User: The target is a UTRA domain-containing protein from Streptomycetaceae.

Target sequence: MRTLTEPAAPWPHGTGERHLSRTEAPSAVADMLGLRIGARVHCERVELLDPDGRTSHLLVRYTSRLRPVPGAHALSDLSGRAAVAGEAGMLGVATGPMLLVVPVVRYSRDGRPAAVDELLLPADRWRVRLT

Starting minibinder: MLQIITKVKPEQLRNFLRLLKKVQKEEAGIVDGFIDADISLKGNLFQITLSFAPEDKELAEKIVKKVLKEVRSS

Predicted starting complex, target first:
């Protein structure tokens, strides 16, 4: 069992496969970015690896046109949900694992939201500590 | 440190945490560093362990009680 205490911190280990696409922002992501329902965003899905090379969890980054500044961030509302098939495949886990979804909003220089980084944590291997 | 341990359904987790932040601000004027939360899956429920200082017991318990009532009534 591992504990996430600093959701906004860079991952200190390796990364695996990356998948870049353009997609309709999920409604919660559009809300966090201050975009209209149906807005399209850049979406990058990244495998975050343990030191042994196994997938630990996923990072999904949704980006608007603005560029984030280092360190300017806020933790948004955590949620729990079952993984969809693509997520389970990337995580190398059996069907339907429960995820902790940890969204971090990254801000541009003018204080407007620029990106949402969602950490997708297998809830059977991760807990989250909020201070 | 004192603790309150509670469990919520997965679909209630976001609302619980959102309300916890909201009610802390309403009752105490403080959002960060007042009540710490540890969230983990226990069976098919999310267990939330809420930690706070002994001197804040009455206010923390009031906040948590109000949050639970609002979560369970929605």
């Amino acid at each position: 069992m591992r504990t996430l205490t600093e959701p906004a911190a860079p991952w200190p280990h390796g990364t695996g496969e990356r998948h870049l696409s353009r997609t309709e922002a999920p409604s919660a992501v559009a809300d966090m970015l201050g975009l209209r329902i149906g807005a399209r965003v850049h979406c990058e899905r990244v495998e975050l690896l343990d030191p042994d090379g196994r997938t630990s969890h996923l990072l999904v980054r949704y980006t608007s046109r603005l560029r984030p500044v280092p360190g300017a961030h806020a933790l948004s509302d955590l949620s729990g949900r079952a993984a969809v098939a693509g997520e389970a495949g990337m995580l190398g886990v059996a069907t339907g694992p429960m995820l902790l979804v940890v969204p971090v909003v990254r801000y541009s220089r003018d204080g407007r939201p620029a990106a949402v980084d969602e950490l997708l944590l297998p809830a059977d291997r991760w807990r989250v500590r909020l201070t | 440190m004192l603790q309150i341990i509670t469990k919520v359904k997965p679909e209630q987790l976001r609302n619980f945490l959102r309300l916890l932040k909201k009610v802390q601000k309403e009752e105490a004027g403080i959002v960060d560093g007042f009540i710490d939360a540890d969230i983990s899956l226990k069976g098919n429920l999310f267990q939330i362990t809420l930690s706070f200082a002994p001197e804040d017991k009455e206010l923390a318990e009031k906040i948590v009680k109000k949050v639970l009532k609002e979560v369970r009534s929605s």

Reply: All structures and effects described here are a model's predictions, plausible but unverified by measurement.

User: Does the binder's F46→N variant lose affinity for the target?

Reply: Yes, a large loss is predicted. F46, on the binder's third strand, rests against target G80, M98, L100 and A123. With asparagine, the model finds no reliable binding arrangement. A small polar side chain probably cannot cover this hydrophobic patch.

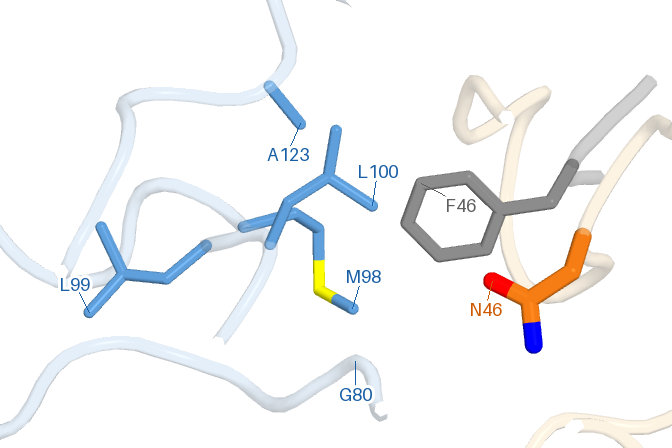
F46→N beside target G80, M98, L99, L100 and A123, with the old side chain gray, the new one orange and target residues blue. Here and below, any dashes link polar atoms that lie close in one sampled model; the text counts only contacts that most of the models share.

User: Characterise the effect of R18→E + D38→R on binding.

Reply: Strongly unfavourable: predicted binding suffers, and no dependable pose emerges. In the parent, the best design so far, R18 on the first helix touches target D77, and D38 on the second strand forms a salt bridge with target R129. Both reversals could bring like charges together, though their effects cannot be separated.

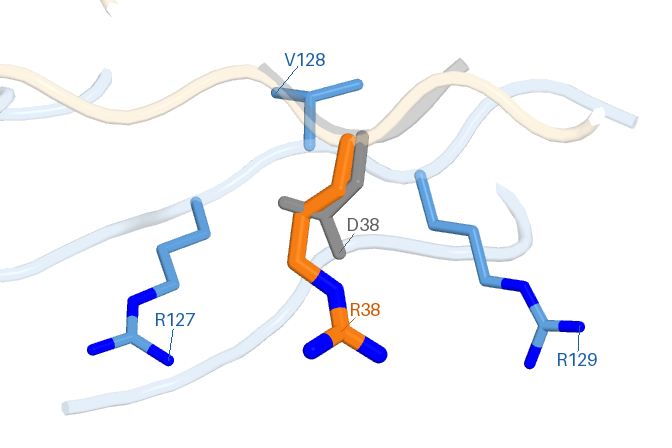
D38→R beside target R127, V128 and R129.

User: Is L13→S worse at binding than the parent?

Reply: Yes, worse in the prediction. L13 on the first helix lies against target S79, whereas serine only grazes target L78. Binder P10, R14 and L17 also lose contacts, despite gains along the second strand. Leucine's bulk may help seat the helix.

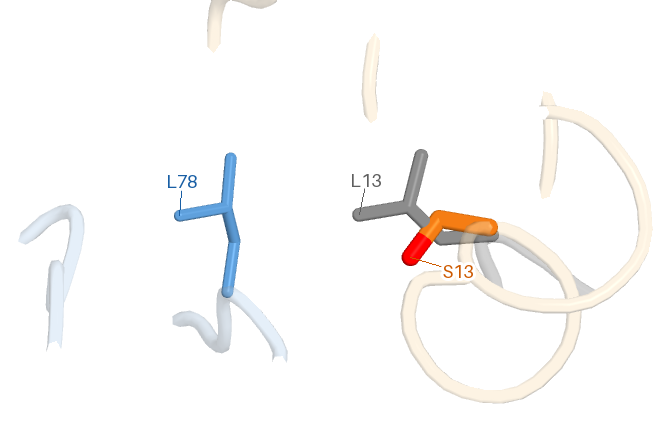
L13→S near target L78, with the old binder overlaid on the new pose.

User: Is R18→K + K21→R harmful or helpful?

Reply: Neither, according to the model, so the parent stays. K18 still touches target D77 and R21 keeps the salt bridge to it, although binder R14 loses its own. Preserving both positive charges seems sufficient beside this aspartate.

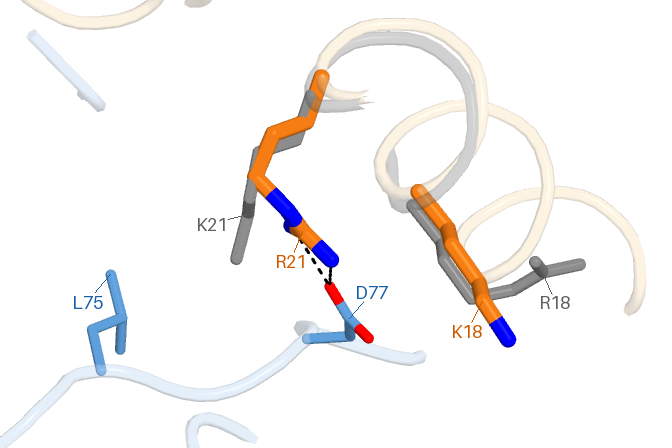
R18→K + K21→R beside target L75 and D77.

User: Is binding gained or reduced with A37→W?

Reply: Reduced, the model predicts. This second-strand position keeps its backbone hydrogen bond to target L130, and tryptophan adds packing against target L78, V128 and L130. Meanwhile, binder I39 loses contact with L130, R18 leaves target D77, and R14 loses its salt bridge. The large ring may fit awkwardly despite touching more of the target.

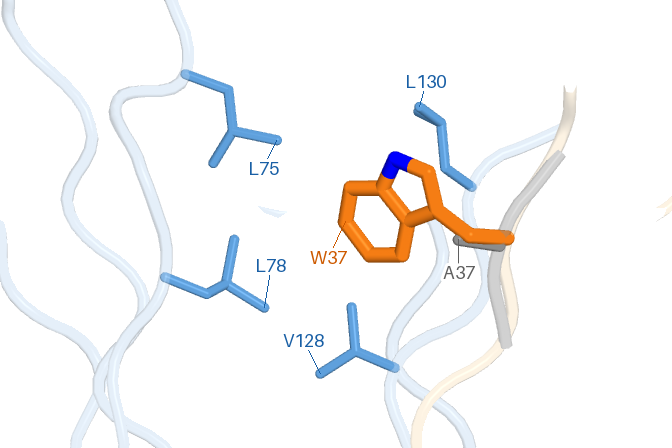
A37→W beside target L75, L78, V128 and L130.

User: Does the D38→Q + F46→Y variant lose affinity?

Reply: Yes, predicted affinity drops. Q38 trades the salt bridge with target R129 for contact with target R127. Y46 retains most of phenylalanine's packing and hydrogen-bonds to the backbone of target R81 and L99, but loses target A123. Either change could be responsible.

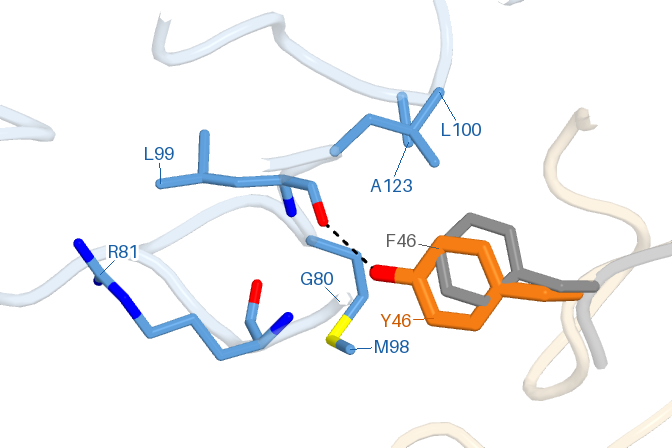
F46→Y beside target G80, R81, M98, L99, L100 and A123.

User: Characterise the effect of A37→I.

Reply: Favourable: predicted binding improves, and this becomes the parent. The backbone hydrogen bond to target L130 persists, but no contact is added, and binder R14, R18 and I39 lose the same interactions as with tryptophan. Contacts therefore do not explain the gain. Isoleucine favours strands and may steady this one against the target's.

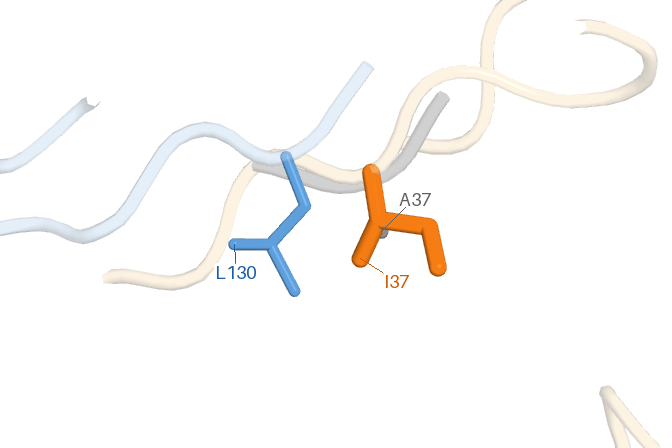
A37→I beside target L130.

User: Is P10→Q + I37→F worse at binding than the parent?

Reply: Yes, far worse in the model. P10 on the first helix touches target M98; glutamine keeps that contact, reaches target G80 and R81, and hydrogen-bonds to the G80 backbone. F37 adds packing on target L130 to its backbone bond. These gains do not explain the decline. An aromatic at 37 may again be awkward, but its effect is not isolated.

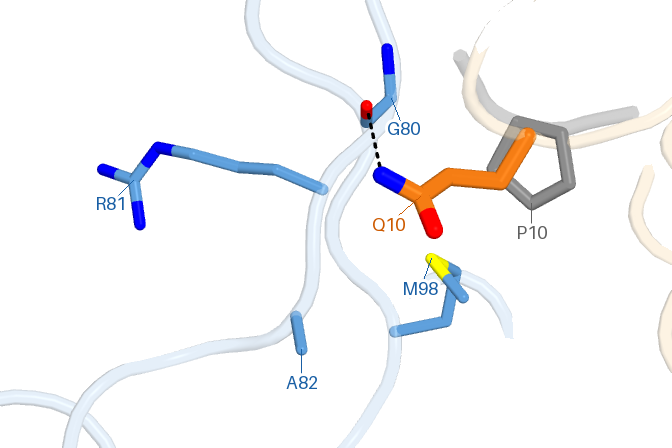
P10→Q beside target G80, R81, A82 and M98.

User: Is R14→N harmful or helpful?

Reply: Very harmful, the prediction suggests. R14 on the first helix lies across target D77 and S79. Asparagine keeps S79 and hydrogen-bonds to the target G80 backbone, but gives up D77. Binder L13, L41 and F46 each lose a contact too. Arginine's reach and charge probably help position the helix.

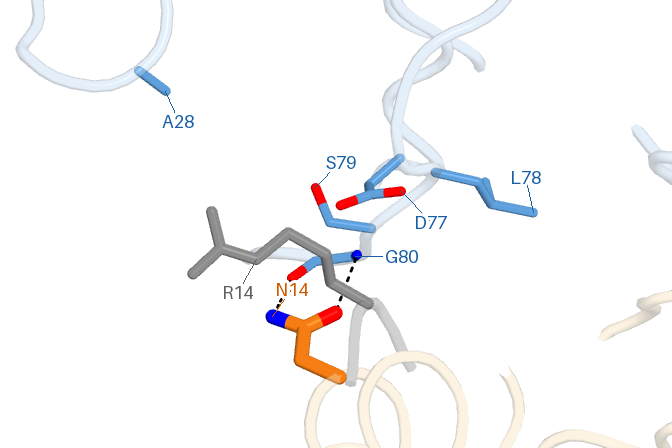
R14→N with target A28, D77, L78, S79 and G80.

User: Is binding gained or reduced with L17→I + S40→Y?

Reply: Neither; predicted binding is about the same, and the parent stays. Helix position 17 shifts from target L78 to D77. On the second strand, tyrosine leans on target R127, which serine only brushed. Both changes may be tolerated, or their effects may cancel.

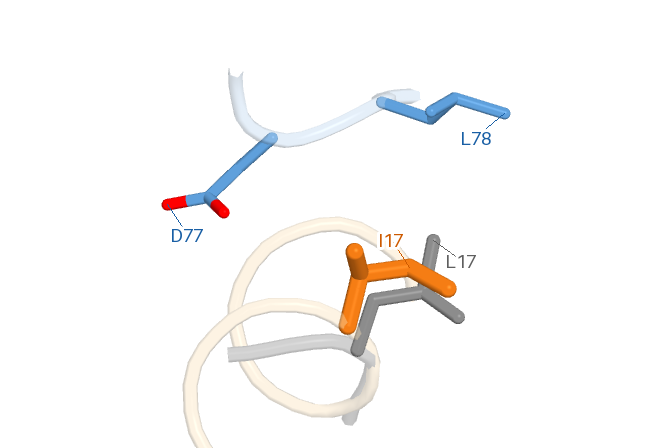
L17→I beside target D77 and L78.

User: Does the F46→D variant lose affinity?

Reply: Yes, a large loss is computed, with no credible pose. As with asparagine, the ring covering target G80, M98, L100 and A123 is gone, and burying a charge there would probably be costly too.

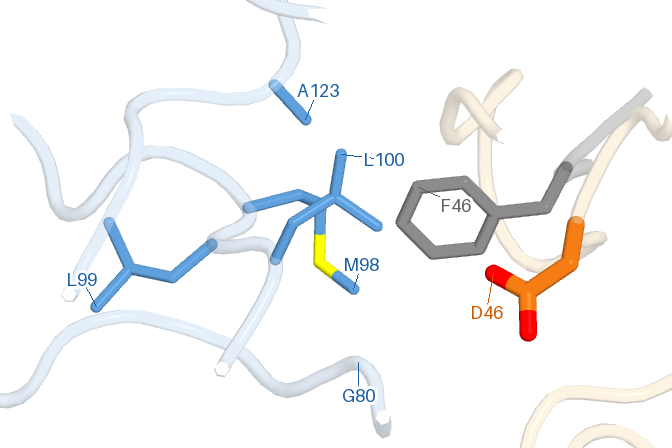
F46→D beside target G80, M98, L99, L100 and A123.

User: Characterise the effect of R18→D.

Reply: Strongly unfavourable in the model. The parent's R18 hardly touches target D77, but aspartate puts a negative charge close to it. Repulsion is the likely cause, which also fits the earlier variant containing E18.

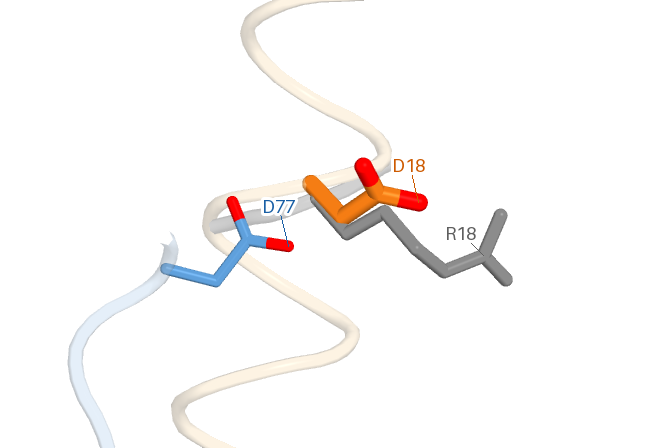
R18→D beside target D77.

User: Is D36→R + A53→P worse at binding than the parent?

Reply: No, it is predicted to be better, and both changes are carried forward. On the second strand, D36 touched target T131; arginine instead lies against target R129, despite their like charges. Binder D38 also gains packing on R129 and might offset the repulsion. Loop position 53 has no consistent target contact before or after, though proline could stiffen the loop. Neither change can be credited alone.

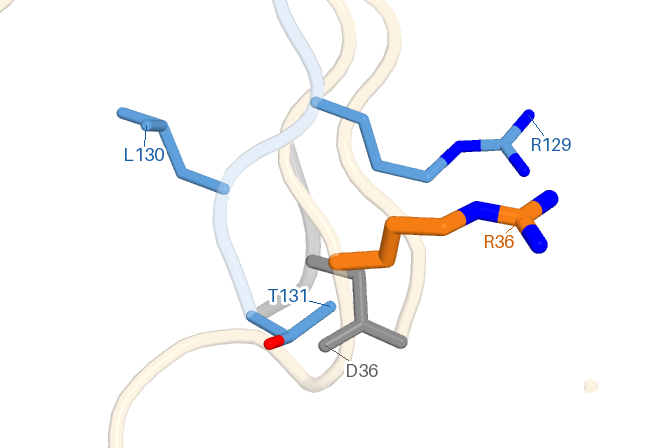
D36→R beside target R129, L130 and T131.

User: Is P10→T harmful or helpful?

Reply: Neither, as modelled, so P10 stays. Threonine keeps the contact with target M98 and adds target G80, suggesting that proline itself is not essential.

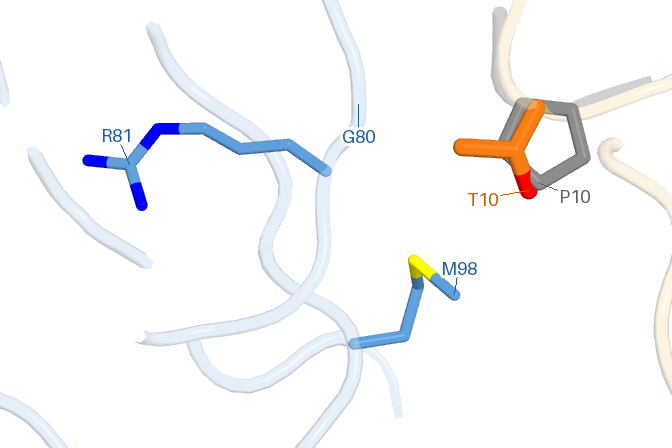
P10→T beside target G80, R81 and M98.

User: Is binding gained or reduced with I35→T + I37→R?

Reply: Neither; computed binding is essentially unchanged, and the parent stays. Second-strand position 35 only skims target L130 and T131 with either residue. R37 keeps the backbone bond to L130 and packs against it. In this pairing a long, flexible side chain is accepted, so size alone seems not to be the problem at 37.

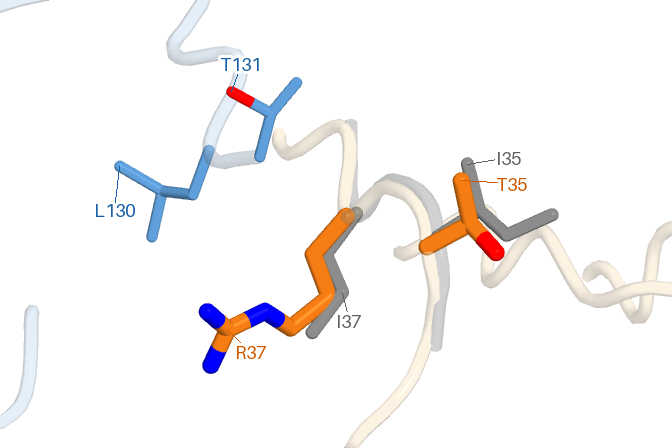
I35→T + I37→R beside target L130 and T131.

User: Does the R18→H variant lose affinity?

Reply: No, predicted affinity is preserved, and R18 is kept. Both side chains make only glancing contact with target D77. As histidine is mostly neutral, avoiding negative charge here seems more important than supplying positive charge.

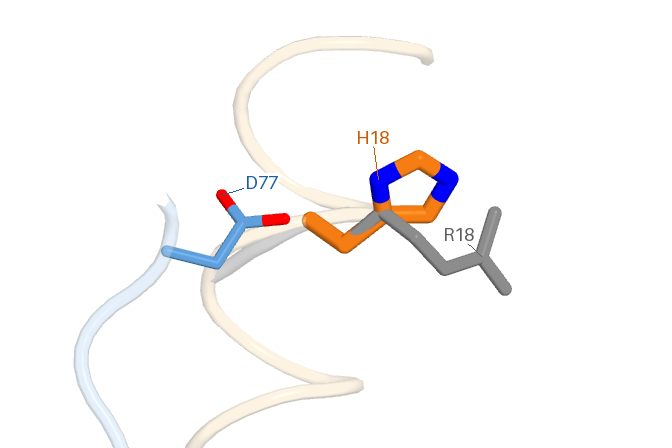
R18→H beside target D77.

User: Which design is best overall, and what does this target want?

Reply: The best carries A37→I + D36→R + A53→P. It is predicted to bind far better than the start, with a confidently modelled interface.

Final sequence: MLQIITKVKPEQLRNFLRLLKKVQKEEAGIVDGFIRIDISLKGNLFQITLSFPPEDKELAEKIVKKVLKEVRSS

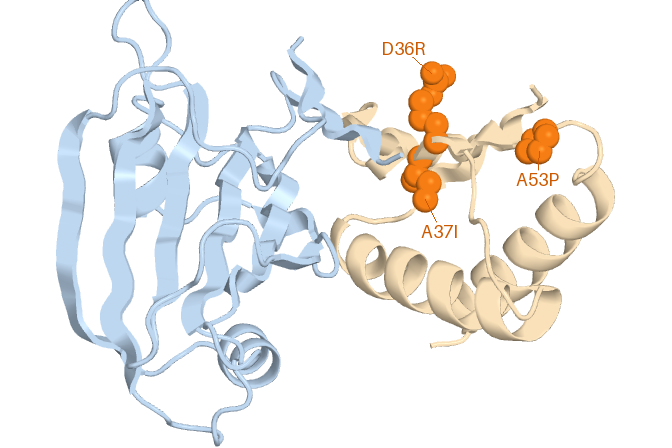
The final complex, with the target pale blue, the binder pale orange and side chains that differ from the start as orange spheres.

The predictions favour phenylalanine at binder position 46, alongside L41, covering the target's hydrophobic patch around M98, L100 and A123. Small polar or acidic replacements at 46 fare very badly.

They also favour a strand paired through binder 37 and 39 with the backbone of target L130 and V128. Isoleucine suits 37, while both variants with an aromatic there do worse. Binder D38 supplies a salt bridge to target R129, and both variants that replace it decline, though each includes another change. R36 and P53 are supported only as a pair.

On the binder's helix, the model prefers leucine to serine at 13 and arginine to asparagine at 14, facing target S79 and D77. It accepts lysine or arginine at 21 to pair with D77, and disfavours an acidic residue at 18. Throughout, extra contacts alone are a poor guide to better predicted binding.